# Edits to an antibody against a bacterial phosphoribosylpyrophosphate synthetase

The target was a Bacteroidota protein annotated as phosphoribosylpyrophosphate synthetase, and the sequence used here may represent just one domain of it.

Target sequence: MEAYDTLVHGIEGLRKQGYTKDFNLNNNCIEASDRSCKLLHNEFEIDKFFRFEGETNPADSSILYAISSLKDDTKGVLVNAYGIYSDDMTDEMIKKLNL

The modelled site on the target included the strand from Glu45 to Arg51, the strand residues Ile63 and Tyr65, and a helical stretch from Asp91 to Asn98. Loop residues such as Met1, Glu2, Tyr82 and Leu99 also formed part of it.

The binder was an antibody Fv of 233 residues, made of a heavy-chain and a light-chain variable domain. Residue numbers run sequentially along each chain and do not follow an antibody numbering scheme.

Starting design: VH: EVQLVQSGAEVKKPGSSVKVSCKASGGTFSKFAVSWVRQAPGQGLEWMGVINTSWGFLNYAQKFQGRVTITADESTSTAYMELSSLRSEDTAVYYCARWLWLRSENNRAYWGQGTLVTVSS VL: NFMLTQPHSVSESPGKTVTISCTRSSGKIKYFEIQWYQQRPGSAPTTVIYEDKKRPSGVPDRFSGSIDSSSNSASLTISGLKTEDEADYYCQSELITELIEVFGGGTKLTVL

Predicted structure:
Amino acid sequence: MEAYDTLVHGIEGLRKQGYTKDFNLNNNCIEASDRSCKLLHNEFEIDKFFRFEGETNPADSSILYAISSLKDDTKGVLVNAYGIYSDDMTDEMIKKLNL
Amino acid sequence: EVQLVQSGAEVKKPGSSVKVSCKASGGTFSKFAVSWVRQAPGQGLEWMGVINTSWGFLNYAQKFQGRVTITADESTSTAYMELSSLRSEDTAVYYCARWLWLRSENNRAYWGQGTLVTVSS
Amino acid sequence: NFMLTQPHSVSESPGKTVTISCTRSSGKIKYFEIQWYQQRPGSAPTTVIYEDKKRPSGVPDRFSGSIDSSSNSASLTISGLKTEDEADYYCQSELITELIEVFGGGTKLTVL
């Protein structure tokens, strides 16, 4: 089974599999850090995810998502803190990321 | 059509262990999760844990942590649940449920027929 | 963690409509998928609703699911009740990123 002991190793492992863009969350989309790609909730798929537990508090966990664009061949990673969503984030995006 | 067939009923003494099997047929094992759920007589459904063979995750309900072990053998399309240190309150019907992970496919659960485990002195 | 609360029992006459509620104790229900299972006496559960509102093949369209954000609840609605609908019904939600599943306590439906 594919597994990673740290977030950094997960990002590097996914990069070797072609997930080379770094995405950031916005209200209703994810956007590559280089601004080359912007995807609405219905414009990408989550191919897989990996959870990394907080050392002292499970509520500090992070999730690493492997993302594929439905609009082109773009692949990238998204890291988010578990359960933390901005007030401006749409319900559709929140539901997408909760799987 | 996916079909889940579980091992037969068992009678166990307190302090022993039981291992229940769940064999899948009629589908692909490439991307799925198997959950184990039990039901004591006259009671509701109680989640025990899950294994996902595609994504490499395994988790147990806190109540069973330390007593339950869930495994899978992909070559035989079979999942296993082992419960140790049995007590009379572990008397229940034990179900496996198979869930396809990919949301673009049918994500409904398929249930095994259940395995009665009776724990009595 | 969270709980899903269902009424212990509901009853209604054949041909009528019944609604079974499922209330989530914490976190917004609209952010998670809800499944509904039917369990007839002596049988394993079967899925009647998944992904809030979807019916598996073979489940009649008189079964429907809905989400009400204001009450933080999901509902299973069964119209045109038949005597074969008499069963226990469970709602279920999962938080896949937490690797947990939660079942409601179950509702016994009696068709009189």
């Amino acid at each position: 089974m594919e597994a990673y002991d740290t977030l950094v190793h997960g990002i590097e492992g996914l990069r070797k599999q072609g997930y080379t863009k770094d995405f950031n969350l916005n209200n209703n989309c994810i956007e590559a850090s280089d601004r080359s790609c912007k995807l609405l909730h219905n414009e990408f798929e989550i191919d897989k995810f990996f959870r990394f537990e907080g050392e002292t508090n499970p509520a500090d966990s992070s999730i690493l998502y492997a993302i594929s664009s439905l609009k082109d061949d773009t692949k990238g990673v998204l890291v988010n803190a578990y359960g933390i969503y901005s007030d401006d984030m749409t319900d559709e995006m929140i539901k997408k990321l909760n799987l | 059509e996916v079909q889940l067939v579980q091992s037969g009923a068992e009678v166990k003494k307190p302090g022993s262990s039981v291992k229940v099997s769940c064999k899948a047929s009629g589908g692909t094992f490439s991307k799925f999760a198997v959950s184990w759920v039990r039901q004591a007589p006259g009671q509701g459904l109680e989640w025990m844990g899950v294994i996902n063979t595609s994504w490499g995750f395994l988790n147990y309900a806190q109540k069973f942590q330390g007593r339950v072990t869930i495994t899978a053998d992909e070559s035989t399309s079979t999942a296993y649940m082992e419960l140790s240190s049995l007590r009379s309150e572990d008397t229940a019907v034990y179900y496996c449920a198979r869930w396809l992970w990919l949301r673009s496919e049918n994500n409904r659960a398929y249930w095994g027929q259940g395995t009665l485990v009776t724990v009595s002195s | 963690n969270f709980m899903l609360t269902q009424p212990h029992s509901v009853s209604e006459s054949p041909g009528k409509t019944v609604t079974i509620s499922c209330t989530r104790s914490s976190g917004k229900i609209k952010y998670f998928e809800i499944q509904w299972y039917q369990q007839r006496p002596g049988s394993a559960p079967t899925t009647v609703i998944y992904e809030d509102k979807k019916r598996p093949s073979g489940v009649p369209d008189r079964f429907s699911g809905s989400i009400d954000s204001s009450s933080n609840s999901a509902s299973l609605t069964i119209s045109g009740l038949k005597t074969e609908d008499e069963a226990d019904y469970y709602c279920q939600s999962e938080l896949i990123t937490e690797l947990i599943e939660v079942f409601g306590g179950g509702t016994k439906l009696t068709v009189l």

All structures and outcomes were computed, not measured, with each effect resting on how a structure prediction model scored the interface. A script chose the edits and applied them to the best design so far, called the template, against which the variant was then judged. The starting design had no reliably predicted binding position.

Variant 1. Heavy-chain Trp55Leu in CDR-H2, combined with light-chain Tyr31Asp in CDR-L1, underperformed the starting design in silico. Each edit removed an aromatic ring, leaving a smaller hydrophobic side chain in one loop and a negative charge in the other. Neither design could be placed confidently on the target, so no contact explained the result.

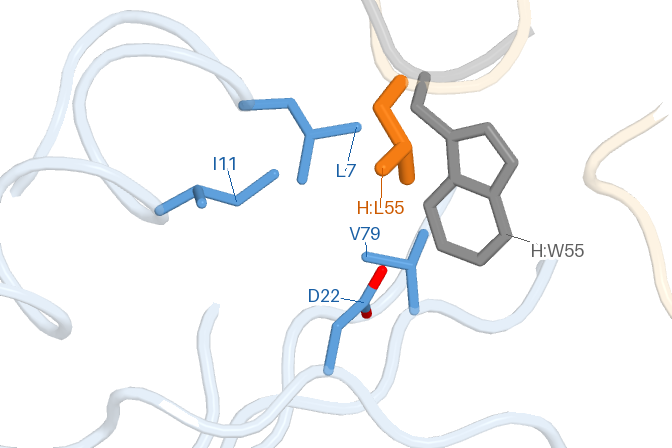
Heavy-chain Trp55Leu is shown near target Leu7, Ile11, Asp22 and Val79, with the old binder laid onto the new pose, the old side chain in gray, the new one in orange and target residues in blue. These views use one predicted model apiece and draw its polar contacts as dashes; the description keeps to bonds found in a majority of the models.

Variant 2. The single edit light-chain Leu99Thr, in CDR-L3, was disfavored by the calculation. Threonine is shorter and more polar than leucine, so the position may have needed more hydrophobic surface. With the binding position uncertain before and after, that reading rested on chemistry alone.

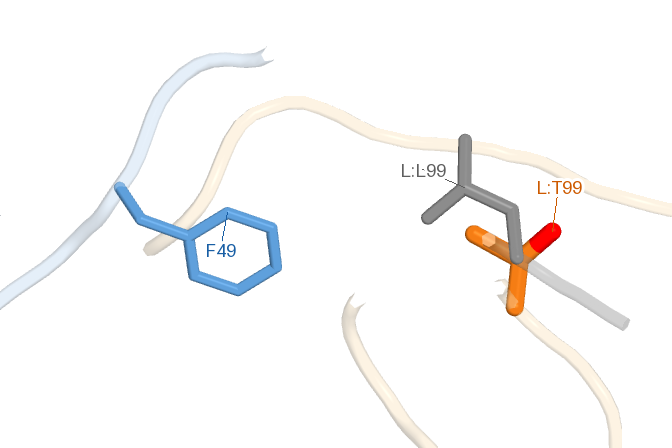
Light-chain Leu99Thr is shown beside target Phe49.

Variant 3. Heavy-chain Asn52Asp, in CDR-H2, was expected to reduce affinity. The edit kept nearly the same shape while turning a neutral amide into a charged carboxylate and removing a hydrogen bond donor. There were no dependable contacts to show which difference mattered, and the asparagine stayed.

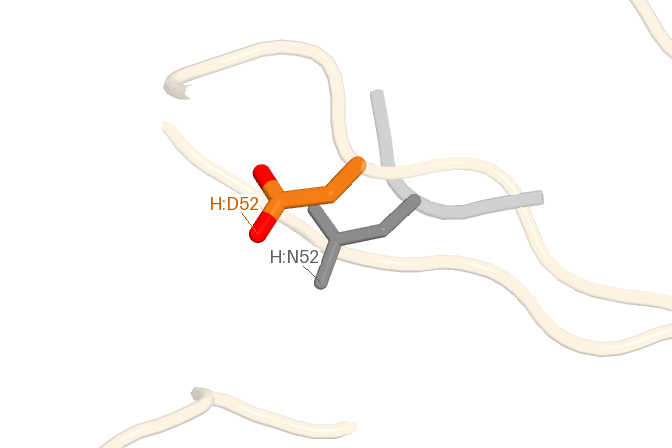
Heavy-chain Asn52Asp is shown with no target residue close enough to be drawn.

Variant 4. Pairing heavy-chain Gly56Lys in CDR-H2 with light-chain Phe32Val in CDR-L1 gave a design that was inferior by the score. One loop exchanged a flexible glycine for a long, charged residue, while the other lost an aromatic ring. The complex remained unresolved, and the cost could not be assigned to either edit.

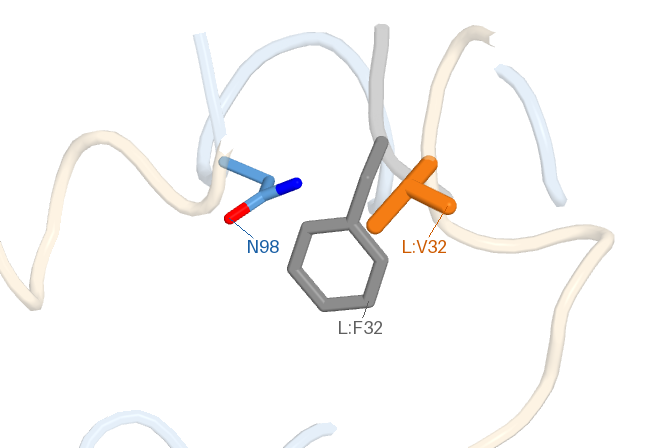
Light-chain Phe32Val is shown next to target Asn98.

Variant 5. Light-chain Tyr31Asp, this time with light-chain Glu98Leu in CDR-L3, was disfavored by the calculation. Together the edits moved a negative charge from CDR-L3 to CDR-L1 without changing the net charge. No trustworthy arrangement of the two proteins emerged to explain the outcome.

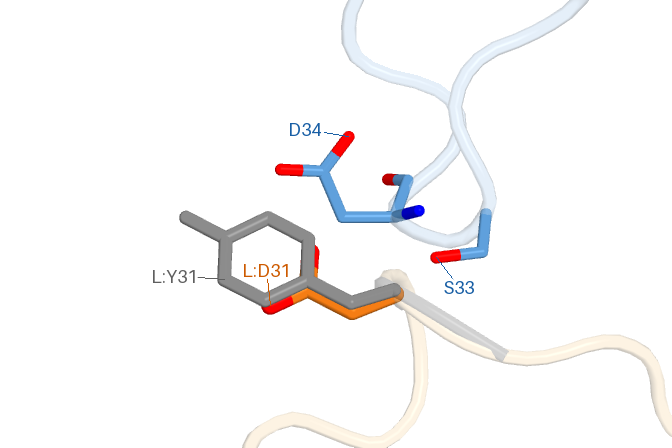
Light-chain Tyr31Asp is shown with target Ser33 and Asp34, with the old binder overlaid on the new pose.

Variant 6. Light-chain Phe32Thr and Leu99Gly together underperformed in silico. Both edits stripped away hydrophobic bulk, as the earlier substitutions at these positions had done. That suggested a preference for larger nonpolar side chains, although the placement was again uncertain and light-chain Phe32 had not been changed alone.

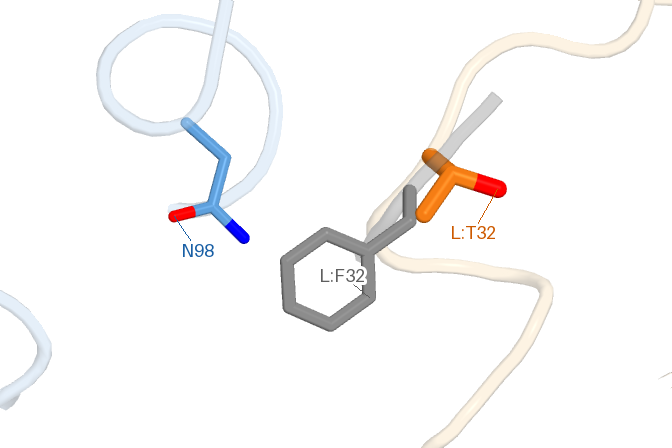
Light-chain Phe32Thr is shown beside target Asn98.

Variant 7. The combination of light-chain Tyr31Arg and Glu98Leu was expected to reduce affinity. It differed from variant 5 in placing a positive residue at light-chain position 31, so neither charge there beat the template. Because both variants also carried the leucine and lacked reliable contacts, the cause remained open.

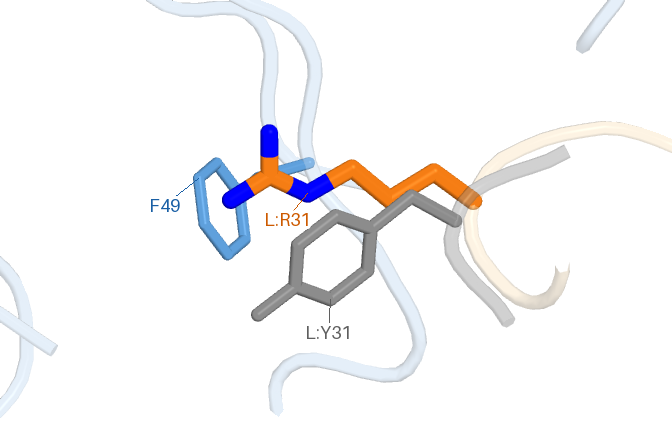
Light-chain Tyr31Arg is shown near target Phe49, with the old binder superimposed on the new pose.

Variant 8. Light-chain Tyr31Ser, made alone, was inferior by the score. Serine kept a hydroxyl group but gave up the ring and its reach, which suggested that these were the useful features of the tyrosine. The model still offered no firm binding position, and the starting design remained the template.

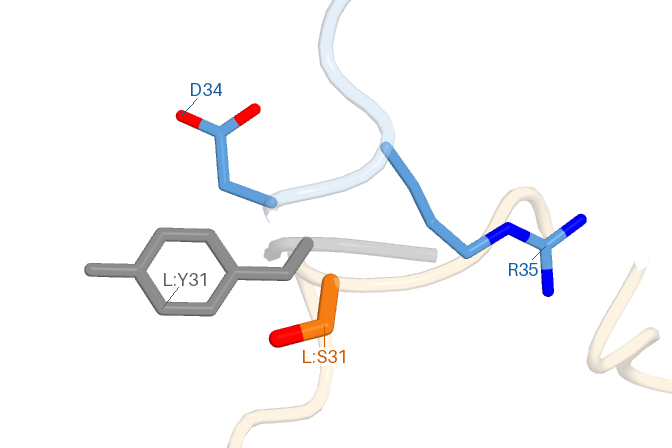
Light-chain Tyr31Ser is shown with target Asp34 and Arg35, with the old binder laid onto the new pose.

Variant 9. Heavy-chain Ser104Arg in CDR-H3, combined with light-chain Leu95His in CDR-L3, outperformed the template in silico. The antibody now took up a confidently predicted position. Heavy-chain Arg104 lay against target Glu45 and formed a salt bridge with it, whereas light-chain His95 only grazed target Asn98. Arginine offered that acidic strand residue a charge and a reach that serine lacked, making it a plausible contributor, but the edits were not tested separately. Both were carried forward.

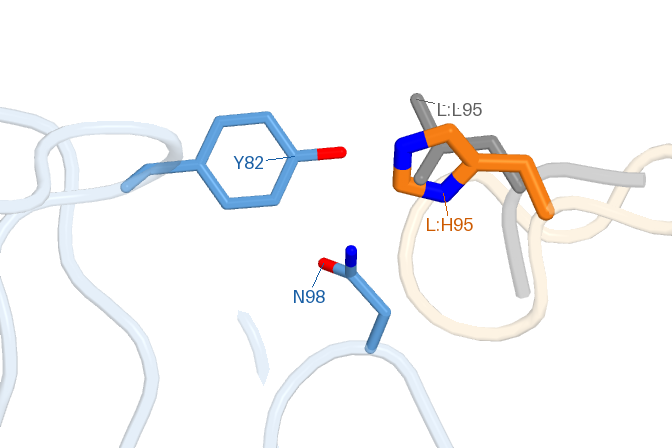
Light-chain Leu95His is shown with target Tyr82 and Asn98.

Variant 10. Heavy-chain Leu102Pro, in CDR-H3, was expected to enhance affinity. The leucine had made no consistent contact, while the proline rested against target Glu45 and Ile46. Next door, heavy-chain Trp101 gained a hydrogen bond to the backbone of target Asp47. Proline restricts backbone motion, so it may have held the loop in a shape that suited this strand. The edit joined the template.

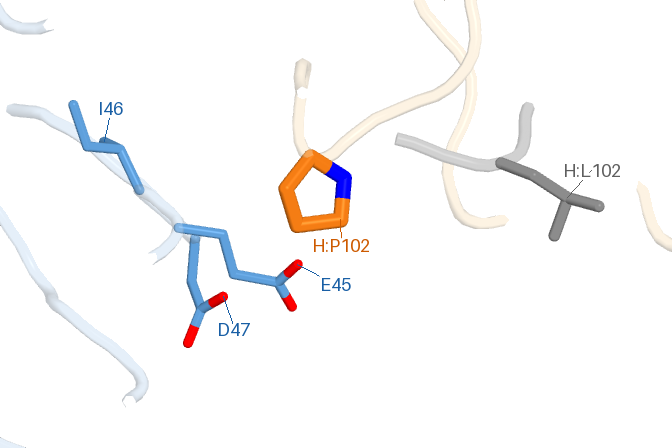
Heavy-chain Leu102Pro is shown with target Glu45, Ile46 and Asp47, with the old binder overlaid on the new pose.

Variant 11. Heavy-chain Pro102Tyr together with light-chain Tyr31Arg was strongly disfavored by the calculation. In the template, the proline had contacted target Glu45 and Ile46. Light-chain Tyr31 had leaned on Asp91 and Ile94 of the target helix, with its backbone hydrogen bonded to target Asn98. After the edits, the model could no longer place the antibody reliably. A changed CDR-H3 shape, lost aromatic packing on the helix, or both could have been responsible, and neither edit was kept.

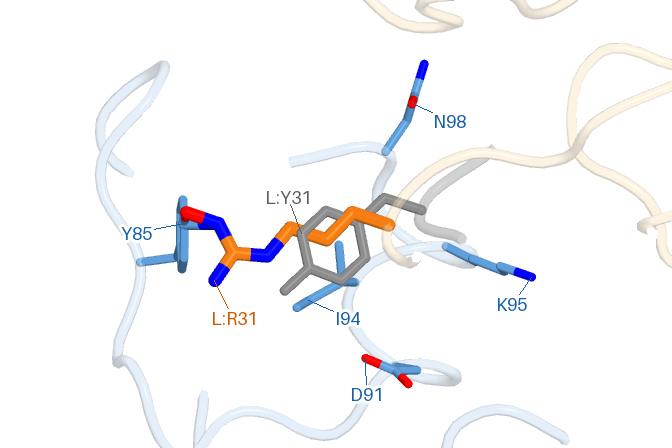
Light-chain Tyr31Arg is shown among target Tyr85, Asp91, Ile94, Lys95 and Asn98.

Variant 12. On its own, heavy-chain Pro102Arg underperformed in silico. The packing against target Glu45 and Ile46 disappeared, and the arginine found no stable partner despite the acidic residues nearby. Heavy-chain Trp55 picked up a contact with target Asp47, which evidently did not compensate. Since both leucine and arginine trailed proline, a compact, constrained shape seemed to matter more here than length or charge. The template kept its proline.

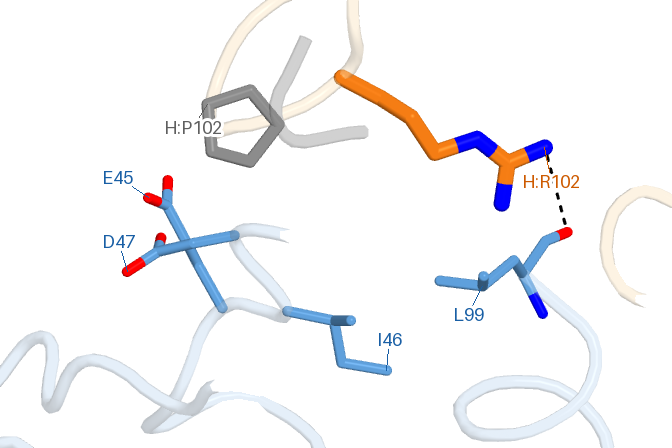
Heavy-chain Pro102Arg is shown with target Glu45, Ile46, Asp47 and Leu99.

Variant 13. Heavy-chain Arg103Glu, also in CDR-H3, was far inferior by the score. The arginine had no persistent contact with the target, yet replacing it left the whole binding arrangement uncertain, so direct contacts did not explain the result. One possibility was that the charge reversal repelled the loop from target Glu45 and Asp47, and another was that it disturbed the loop's own shape. The arginine was retained.

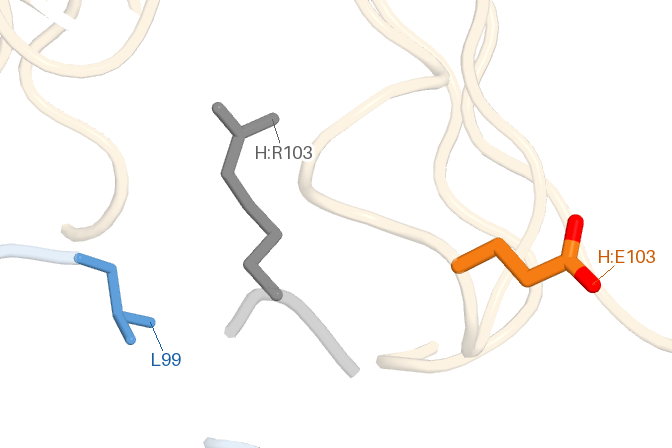
Heavy-chain Arg103Glu is shown near target Leu99, with the variant laid onto the earlier design's pose.

Variant 14. Heavy-chain Trp55Leu and light-chain Tyr31Asp, the pair from variant 1, were expected to reduce affinity sharply in the current template. The tryptophan had covered target Lys48, Phe49 and Phe50 and shared a backbone-to-backbone hydrogen bond with target Glu2. The tyrosine had engaged target Asp91, Ile94 and Asn98. Without them, no convincing complex was predicted. Leucine may have been too small for the strand surface, and aspartate may have been repelled by target Asp91, but their effects could not be separated. Both edits were dropped.

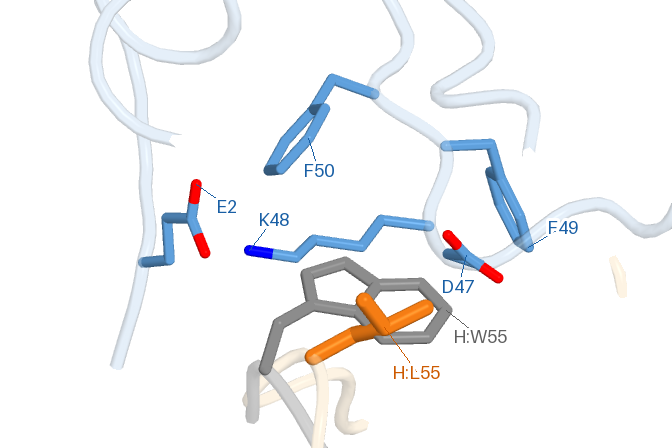
Heavy-chain Trp55Leu is shown with target Glu2, Asp47, Lys48, Phe49 and Phe50, with the variant superimposed on the earlier design's pose.

Variant 15. Light-chain Glu98Asp, in CDR-L3, was favored by the calculation. The glutamate had lain against target Tyr82 and hydrogen bonded to it. The aspartate, shorter by one carbon, instead met target Arg51 in a salt bridge. Elsewhere, light-chain Ile96 and Thr97 lost their packing against target Phe49, and the threonine also lost contact with target Leu99. The new charge pair apparently outweighed those losses, and the edit was carried forward.

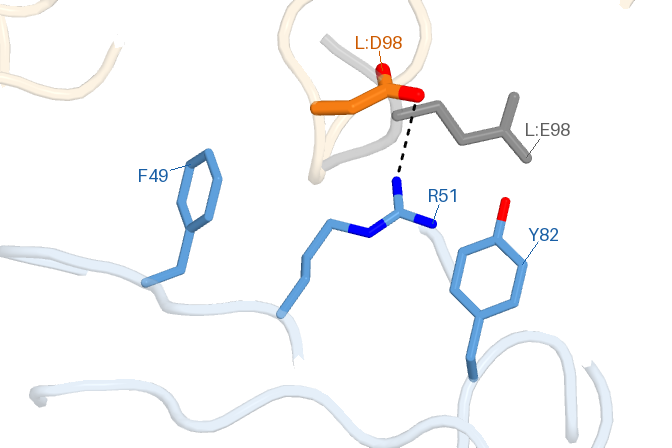
Light-chain Glu98Asp is shown with target Phe49, Arg51 and Tyr82.

Variant 16. Heavy-chain Leu58Lys in CDR-H2 and light-chain Thr97Asn in CDR-L3 produced a design that was superior by the score. The leucine had rested on target Met1, which the lysine only brushed. The threonine had contacted target Ile63 and Tyr65, while the asparagine sat against target Ile63 and Asn98. Its side chain also hydrogen bonded to the backbone of target Leu97 and Leu99, and its own backbone paired with that of target Asn98 and Leu99. An amide can both donate and accept hydrogen bonds, which probably suited the backbone at the target's C-terminus. Neither edit was isolated, however, and they were kept as a pair.

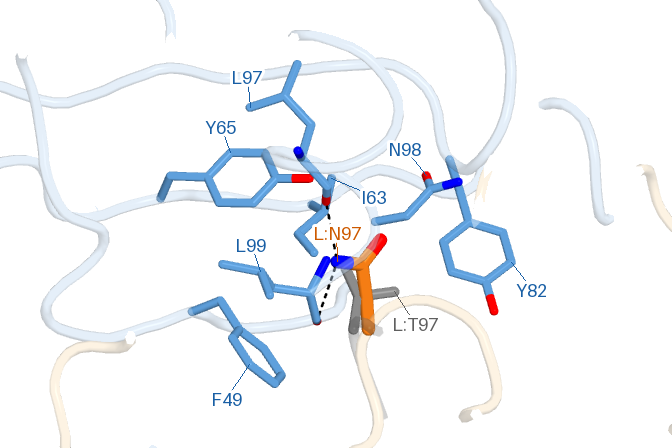
Light-chain Thr97Asn is shown among target Phe49, Ile63, Tyr65, Tyr82, Leu97, Asn98 and Leu99.

Variant 16 was the best design overall, far outperforming the start in silico with a confidently predicted interface. It carried heavy-chain Leu58Lys, Leu102Pro and Ser104Arg, along with light-chain Leu95His, Thr97Asn and Glu98Asp.

Final design: VH: EVQLVQSGAEVKKPGSSVKVSCKASGGTFSKFAVSWVRQAPGQGLEWMGVINTSWGFKNYAQKFQGRVTITADESTSTAYMELSSLRSEDTAVYYCARWLWPRRENNRAYWGQGTLVTVSS VL: NFMLTQPHSVSESPGKTVTISCTRSSGKIKYFEIQWYQQRPGSAPTTVIYEDKKRPSGVPDRFSGSIDSSSNSASLTISGLKTEDEADYYCQSEHINDLIEVFGGGTKLTVL

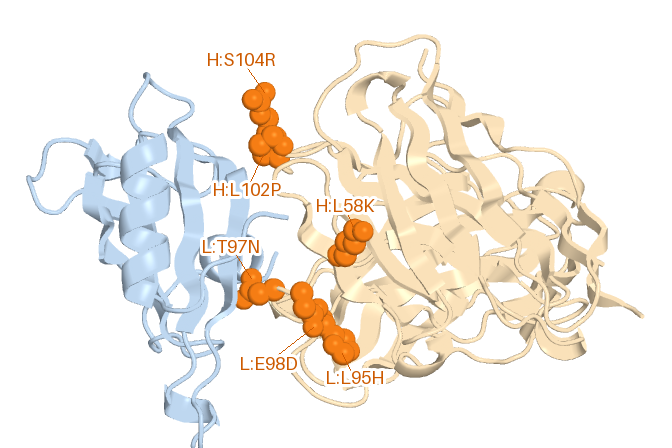
The whole final complex is shown with the target in pale blue, the binder in pale orange and the side chains that differ from the start as orange spheres.

Along the target strand from Glu45 to Arg51, the predictions favored aromatic packing in the middle and complementary charges at the ends. Heavy-chain Trp55, Phe57 and Trp101 gathered around target Phe49 with light-chain Leu99, while heavy-chain Ser54 and Trp101 hydrogen bonded to the strand's backbone. At one end, heavy-chain Arg104 paired with target Glu45, which also supported the compact heavy-chain Pro102. At the other, the short acid at light-chain position 98 paired with target Arg51.

Around the target's C-terminal helix, the favored design combined rings with polar partners. Light-chain Tyr31 and Phe32 lay against the helix, and light-chain Lys30 and Asp52 formed salt bridges with target Asp91 and Lys95, respectively, though neither pairing was tested by an edit. Light-chain Ile96 supplied hydrophobic packing against target Tyr82, and light-chain Asn97 offered an amide to the terminal backbone.

The predictions argued against a long side chain at heavy-chain position 102, an acid at heavy-chain position 52 or 103, and a smaller residue in place of light-chain Tyr31 or Leu99. They also favored keeping the rings of heavy-chain Trp55 and light-chain Phe32, although that evidence came only from paired edits.